Substitutions in a minibinder against a Nocardia DUF218 protein

The starting design is a helical minibinder of 63 residues, modeled against a DUF218 domain-containing protein from Nocardia.

Target sequence: MRTKGVGAVAGWAIALGAAIVSGSEWMHRSATRRYLGAQPDSGHGTHALVVLGFPARADGSTHPLQRWRCRIAARSMTPGALVIFSGAAVVGPWVEAEVMARYAREHLGIPAESIRTETEAENTWQNIEFTIPLIEHADRVTIVSSPMHAARARRYLHLQRPDLAARLIPADDYRPFEAWWLKTPTAAHELAAIARRRAGRIVVRVLGELDLQRADPRLS

Starting binder sequence: NERRRKRLERALSVLDLPGSSSYDKKEYVTVEIWLLLLESIKDGDIEDAIIYFIILISFLIFN

This is the structural model for those sequences.
């Protein structure tokens, strides 16, 4: 029996894997600068970072995605910055903000005096909403997560407080192939969510148009 | 075997999270199923990897 067919299948599998990884890299890279403030980073004044939470492992140990977000935070902060970890215990008993803050302090050297936690938020909208009181006086604001998720969270700040969103500056969040195995599922999630939102808006529009067509215009 | 059973039990516990989960809970499920897929490939359990891929695509489409 010849093995040439096995070699061709392996070749196509490697090419597909490379395409998926490259596409995921491109999607996250493209998101890095979306929904920033209107002005370039001044480089001056107080700096606050909001680090978006993600669930810990069931045994209370850090999830790789938590560690990725913490690394982004550590390299994005400036001297004297306030770093806010945000997230409740949503999936299990482990408070996301506390797990991530402990990791950042113990493994990444972020000083305890620089760290605050917000422990009530159960979703990204609330991560933004509940941290506003902690960031609203900062001159520069950075939102930290995977690049595509951070972009969505920046959009939420624009919706909730456009005056504060004007102070958004980028995180150092995209690095080629950093956490490459996590970029694919996170990109797929964000893309599927965008697609579902757009489809839902079309359905609401169509139902509204049908409702208008049922109204008797002869009576108006 | 034992590692395949443990992966399956983990997948089921993740999928049993409340069905009207927020947008962000759906990210957790997506990431966890993907990691199970990668673990199956690493362990040489390709049939399991195909199953997890089907589960992942179904979850992304219907949730």
């Amino acid at each position: 029996m010849r093995t040439k067919g096995v070699g061709a299948v392996a070749g196509w599998a490697i090419a597909l894997g490379a395409a998926i990884v490259s596409g995921s890299e491109w999607m996250h890279r493209s998101a890095t600068r979306r929904y920033l403030g209107a002005q370039p980073d001044s480089g001056h004044g107080t700096h606050a970072l909001v680090v978006l939470g993600f669930p810990a492992r069931a045994d209370g140990s850090t999830h790789p995605l938590q560690r990725w977000r913490c690394r982004i935070a550590a390299r994005s902060m400036t001297p004297g910055a306030l770093v806010i970890f945000s997230g409740a215990a949503v999936v299990g008993p482990w408070v996301e903000a506390e797990v991530m803050a402990r990791y950042a302090r113990e493994h990444l050297g972020i000083p305890a005096e620089s760290i605050r936690t917000e422990t009530e938020a159960e979703n990204t909208w609330q991560n933004i909403e509940f941290t506003i009181p902690l960031i609203e006086h900062a001159d520069r604001v950075t939102i930290v997560s995977s690049p595509m998720h951070a972009a969505r969270a920046r959009r939420y700040l624009h919706l909730q407080r456009p005056d504060l969103a004007a102070r958004l500056i980028p995180a150092d969040d995209y690095r080629p192939f950093e956490a490459w195995w996590l970029k694919t599922p996170t990109a797929a999630h964000e893309l599927a969510a965008i697609a579902r939102r757009r489809a839902g808006r079309i359905v609401v529009r169509v139902l509204g148009e049908l409702d208008l067509q049922r109204a008797d215009p002869r009576l108006s | 075997n034992e590692r395949r059973r443990k992966r399956l039990e983990r997948a089921l516990s993740v999928l049993d999270l409340p069905g009207s989960s927020s947008y962000d809970k759906k990210e957790y499920v997506t990431v966890e199923i993907w990691l199970l897929l990668l673990e199956s490939i690493k362990d040489g359990d390709i049939e399991d990897a195909i199953i997890y891929f089907i589960i992942l695509i179904s979850f992304l489409i219907f949730n």

The binder lays its second helix against the target. At one end, binder Y23, D24 and E27 meet the target's R152, T124 and R69. Further along, binder Y28 and V31 rest on target F54, while T30 and W34 rest on target P185. The binder's third helix and tail reach target A188 and R196. Every structure and effect described here is a computed prediction, and none has been confirmed by experiment.

Step 1. Assuming the binder acquires E27Q and N63D, the complex is predicted to be much less stable than with the starting design. Glutamine still packs on target F54 and H189, but reduces the salt bridge with target R69 to a hydrogen bond. D63 gives up a backbone hydrogen bond to target R196. The missing charge at 27 is a plausible cause, though the substitutions are not separated. Both are dropped.

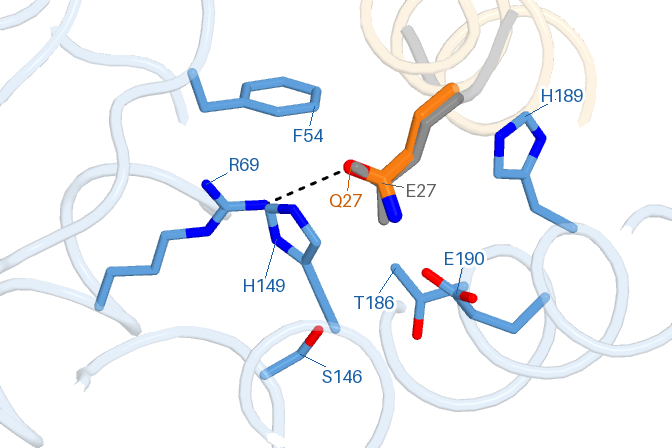
E27Q near target F54, R69 and H189, with the old side chain gray, the new one orange and target residues blue. Dashes in these pictures mark polar contacts in a single prediction; the description keeps to bonds found in a majority of the models.

Step 2. If we introduce E27L, Y28F and N63M, we can expect looser binding. Leucine packs on target F54, T186 and H189 but cannot pair with R69. F28 exchanges target V91 for H63, M63 only grazes target R196, and binder D24 loses its hydrogen bonds to target T124. Nonpolar packing seems not to repay the lost polar contacts, and the starting design stays.

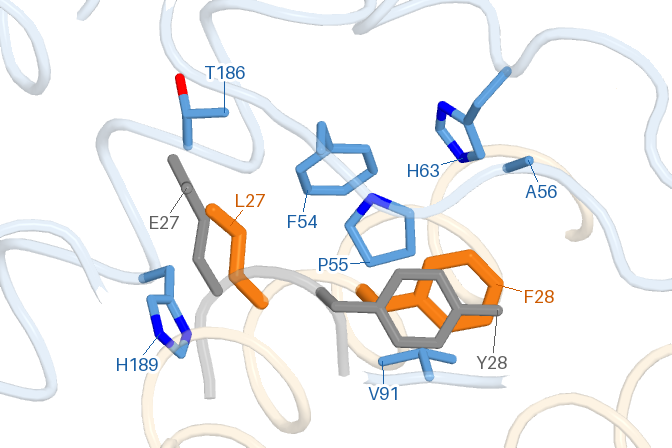
E27L and Y28F among target F54, P55, H63 and H189.

Step 3. What is modeled here is G19K with Y23D, and it appears to enhance binding. Aspartate gives up the tyrosine's contacts with target H189 and A193 but forms a salt bridge with target R152, and binder D24 lets go of target T124. Position 19 has no steady contact before or after, so the new charge pair is the likelier explanation. This becomes the best design so far.

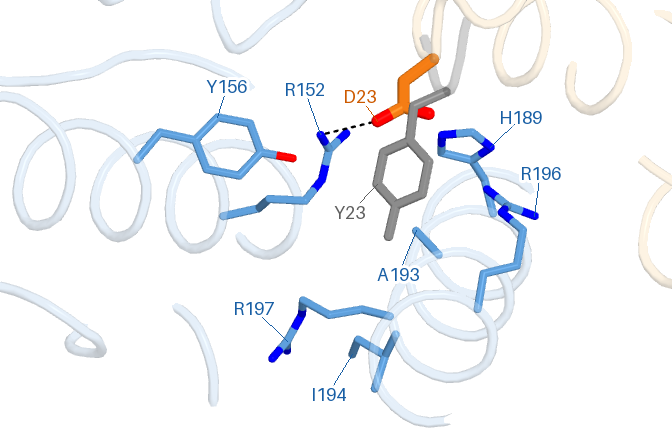
Y23D beside target R152, H189 and A193.

Step 4. The short version for K25M and N63Q: likely no change in binding. Methionine keeps the lysine's contact with target V91 and loses V90, while Q63 settles against target R196, which N63 now scarcely reaches. Both positions seem tolerant, and neither substitution is kept.

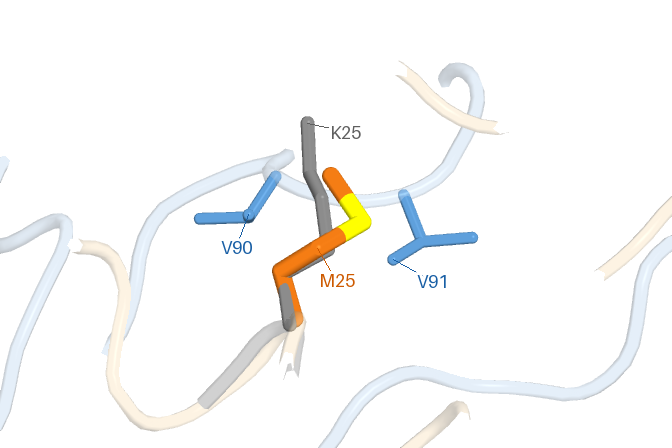
K25M next to target V90 and V91.

Step 5. With Y28T and L60W, the complex is predicted to be less stable. Threonine still meets target F54 and P55 but falls short of V91, whereas W60 packs on target A188 just as leucine did. The smaller side chain at 28 probably covers this nonpolar patch less well. The step 3 design stays.

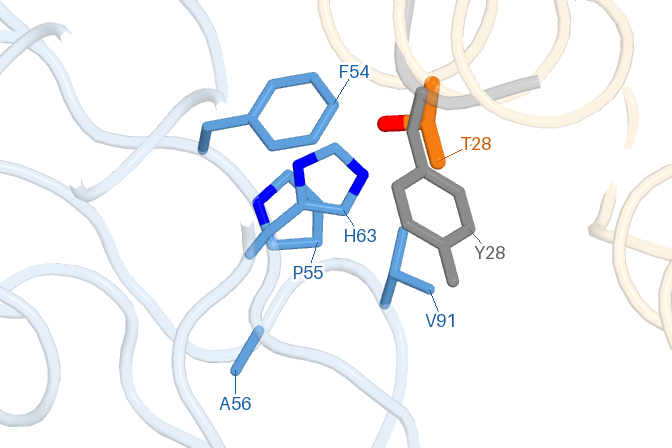
Y28T against target F54, P55 and V91.

Step 6. Introducing Y28K and L38E is expected to give far looser binding. Lysine keeps the packing on target F54, P55 and V91 and adds a hydrogen bond to the backbone of target A56. Position 38 only brushes target W181 either way. The contacts do not explain the loss, although placing charges beside nonpolar surfaces may be costly. The pair is discarded.

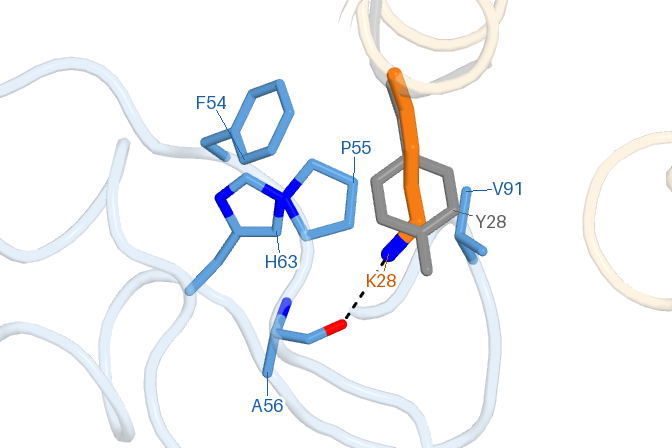
Y28K among target F54, P55, A56 and V91.

Step 7. Modeled together, D23E and K25H appear to leave binding unaffected. The longer acid moves its salt bridge from target R152 to R196 and hydrogen-bonds to target H189. Histidine leaves target V90 and V91, while binder D24 regains target T124. Gains and losses may cancel, and the step 3 design remains.

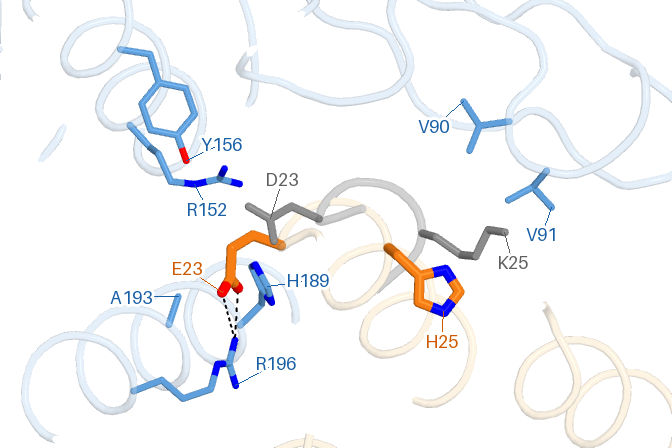
D23E and K25H with target R152, H189, R196, V90 and V91.

Step 8. For K25E, K26F and E27R, the forecast is much worse binding. The model finds no reliable placement for the binder, so new contacts cannot be read. Reversing the charge that faced target R69 is a reasonable suspect among the three substitutions, all of which are dropped.

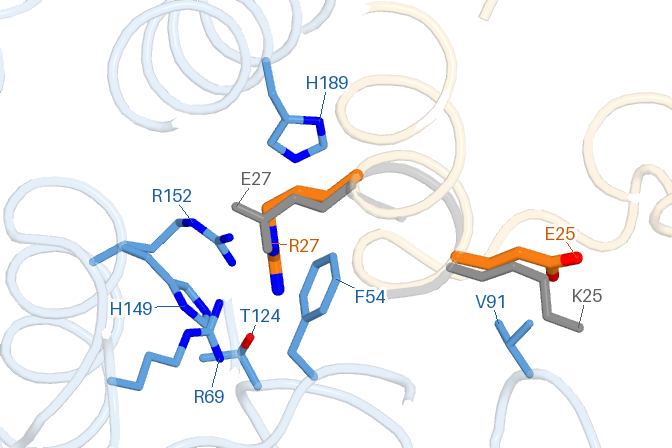
E27R and K25E with target F54, R69, V91 and R152.

Step 9. Assuming the binder acquires E27R, Y28F and T30R, the modeled complex is much less stable. F28 preserves the tyrosine's packing. R27, however, replaces a salt bridge with a positive charge close to target R69 and R152, and R30 leaves target P185 for H189, near R196. Repulsion from these target arginines probably contributes. Nothing is carried forward.

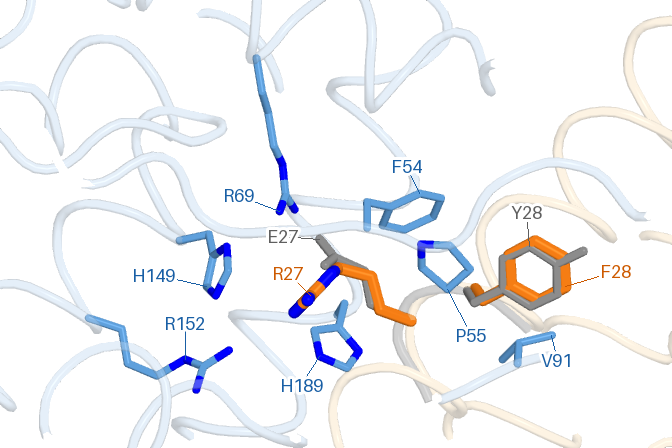
E27R and Y28F near target F54, R69, R152 and H189.

Step 10. If we introduce E27D, Y28R and L35I, the prediction is far looser binding. No dependable pose emerges. Aspartate keeps the charge at 27 but may be too short to reach target R69, and arginine puts a charge where tyrosine covered target F54 and P55. The causes cannot be separated, and the step 3 design stays.

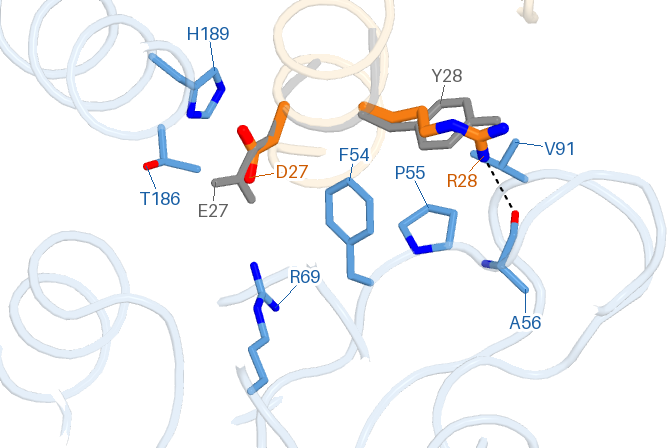
Y28R and E27D with target F54, P55 and R69.

Step 11. Here the model contains E32L and N63Q, which appear to impair binding. Leucine cannot make the glutamate's hydrogen bond to target H63 and finds no steady partner, and binder L17 slips off target V91. Since N63Q was tolerated in step 4, E32L is the more probable cause. Both are set aside.

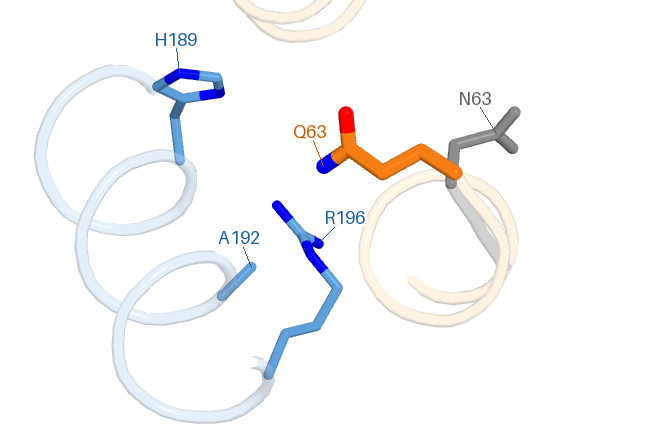
N63Q near target H189, A192 and R196.

Step 12. In brief, S22L and N63E likely mean worse binding. Serine hydrogen-bonds to the backbone of target E122, whereas leucine only skims that loop. E63, like the asparagine, hardly meets target R196. The result suggests that position 22 needs a polar side chain, and the pair is not kept.

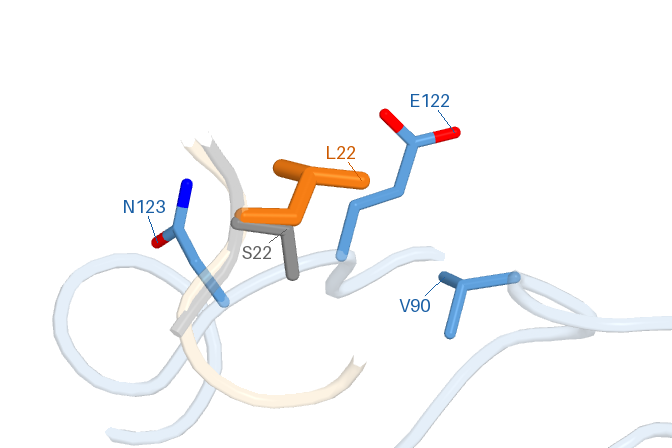
S22L beside target V90, E122 and N123.

Step 13. Given S22N and K25L, the complex is predicted to be more stable. Asparagine retains the hydrogen bond to the backbone of target E122, and leucine offers target V90 an uncharged partner while leaving V91. Binder D23 loses its salt bridge with target R152, but D24 regains a hydrogen bond to the backbone of T124. Neither substitution can take sole credit, and together they give the best design so far.

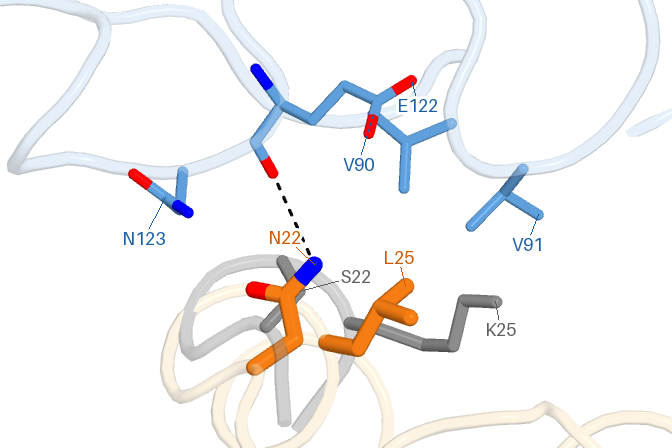
S22N and K25L near target V90, V91, E122 and N123.

Step 14. With D16K and L17Y introduced, binding is expected to hold steady. Position 16 has no lasting contact in either form. Tyrosine loses the leucine's packing on target V91, but binder V14 takes up contact there, perhaps compensating. The step 13 design remains.

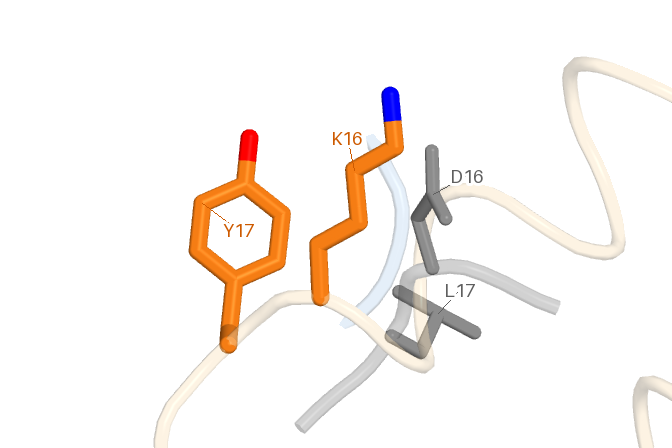
L17Y and D16K, with the old binder laid onto the new pose and no target residue close enough to draw.

Step 15. The modeled combination of S13I, L25Y and W34Y appears to enhance binding. I13 just reaches target A58, and Y25 packs on target V91 instead of V90. Y34 stays on target T184 and P185 but loses a hydrogen bond to the backbone of W181. Binder N22 now packs on target V90, and D23 recovers its salt bridge with target R152. Better coverage of the two valines may help, though no substitution is isolated. This is now the best design so far.

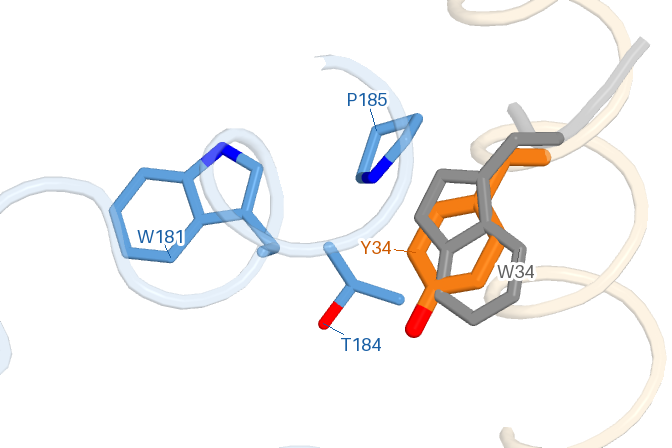
W34Y against target W181, T184 and P185.

Step 16. The short version for S21D and Y34A: likely no change in binding. Position 21 makes no steady contact as either residue, and alanine keeps target P185 while losing T184. A large ring at 34 therefore seems dispensable. The step 15 design stays.

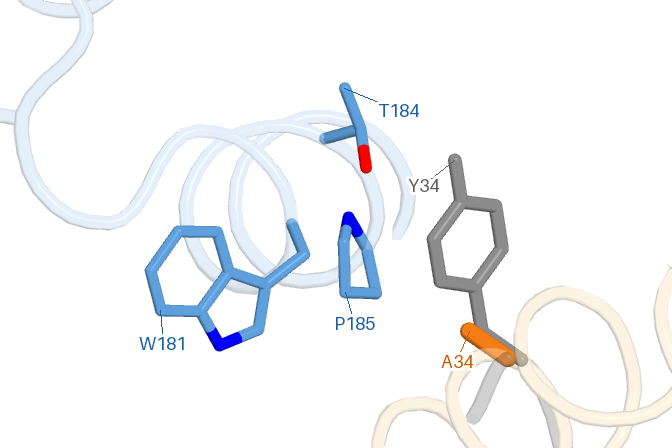
Y34A beside target W181, T184 and P185.

Step 17. Assuming the binder acquires L17F and L38V, the complex is predicted to be much less stable. Phenylalanine packs on target V91 as leucine did. The shorter valine no longer reaches target W181, and binder D24 leaves target P55. These modest changes do not fully explain so large a loss. Both substitutions are dropped.

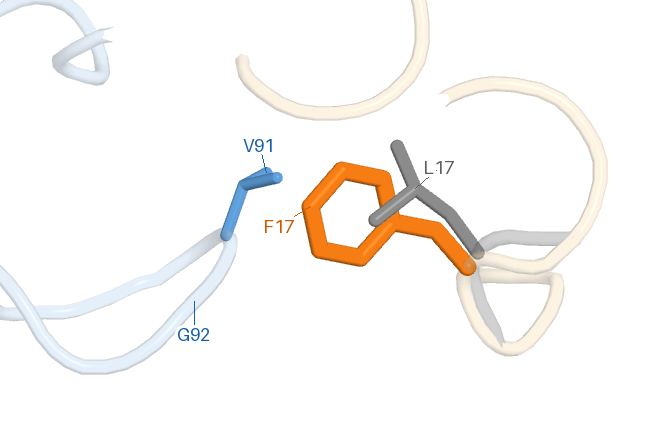
L17F next to target V91 and G92.

The best design overall comes from step 15 and is predicted to bind far better than the start, with a confidently modeled interface. It carries S13I, G19K, S22N, Y23D, K25Y and W34Y.

Final binder sequence: NERRRKRLERALIVLDLPKSSNDDYKEYVTVEIYLLLLESIKDGDIEDAIIYFIILISFLIFN

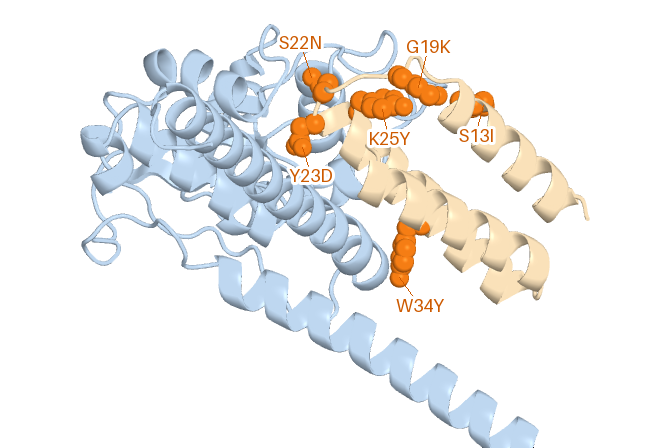
The final complex, with the target pale blue, the binder pale orange and side chains that differ from the start as orange spheres.

The predictions favor a binder whose second helix presents acids to the target's arginines and a ring to its nonpolar patch. The core appears to be binder E27, paired with target R69, and binder Y28, covering target F54, P55 and V91. Every variant replacing either fares worse, although each also carries other substitutions. Around them, the models favor an acid at binder 23 near target R152, a small hydrogen-bonding residue at 22 for the backbone of target E122, and glutamate at 32 for target H63 and R57. Leucine at 38 beside target W181 seems worth keeping, while binder positions 25 and 34 accept varied side chains.

The predictions argue against positive charge at binder 27 and 30, a small or charged residue at 28, and nonpolar replacements for the hydrogen bonds at 22 and 32.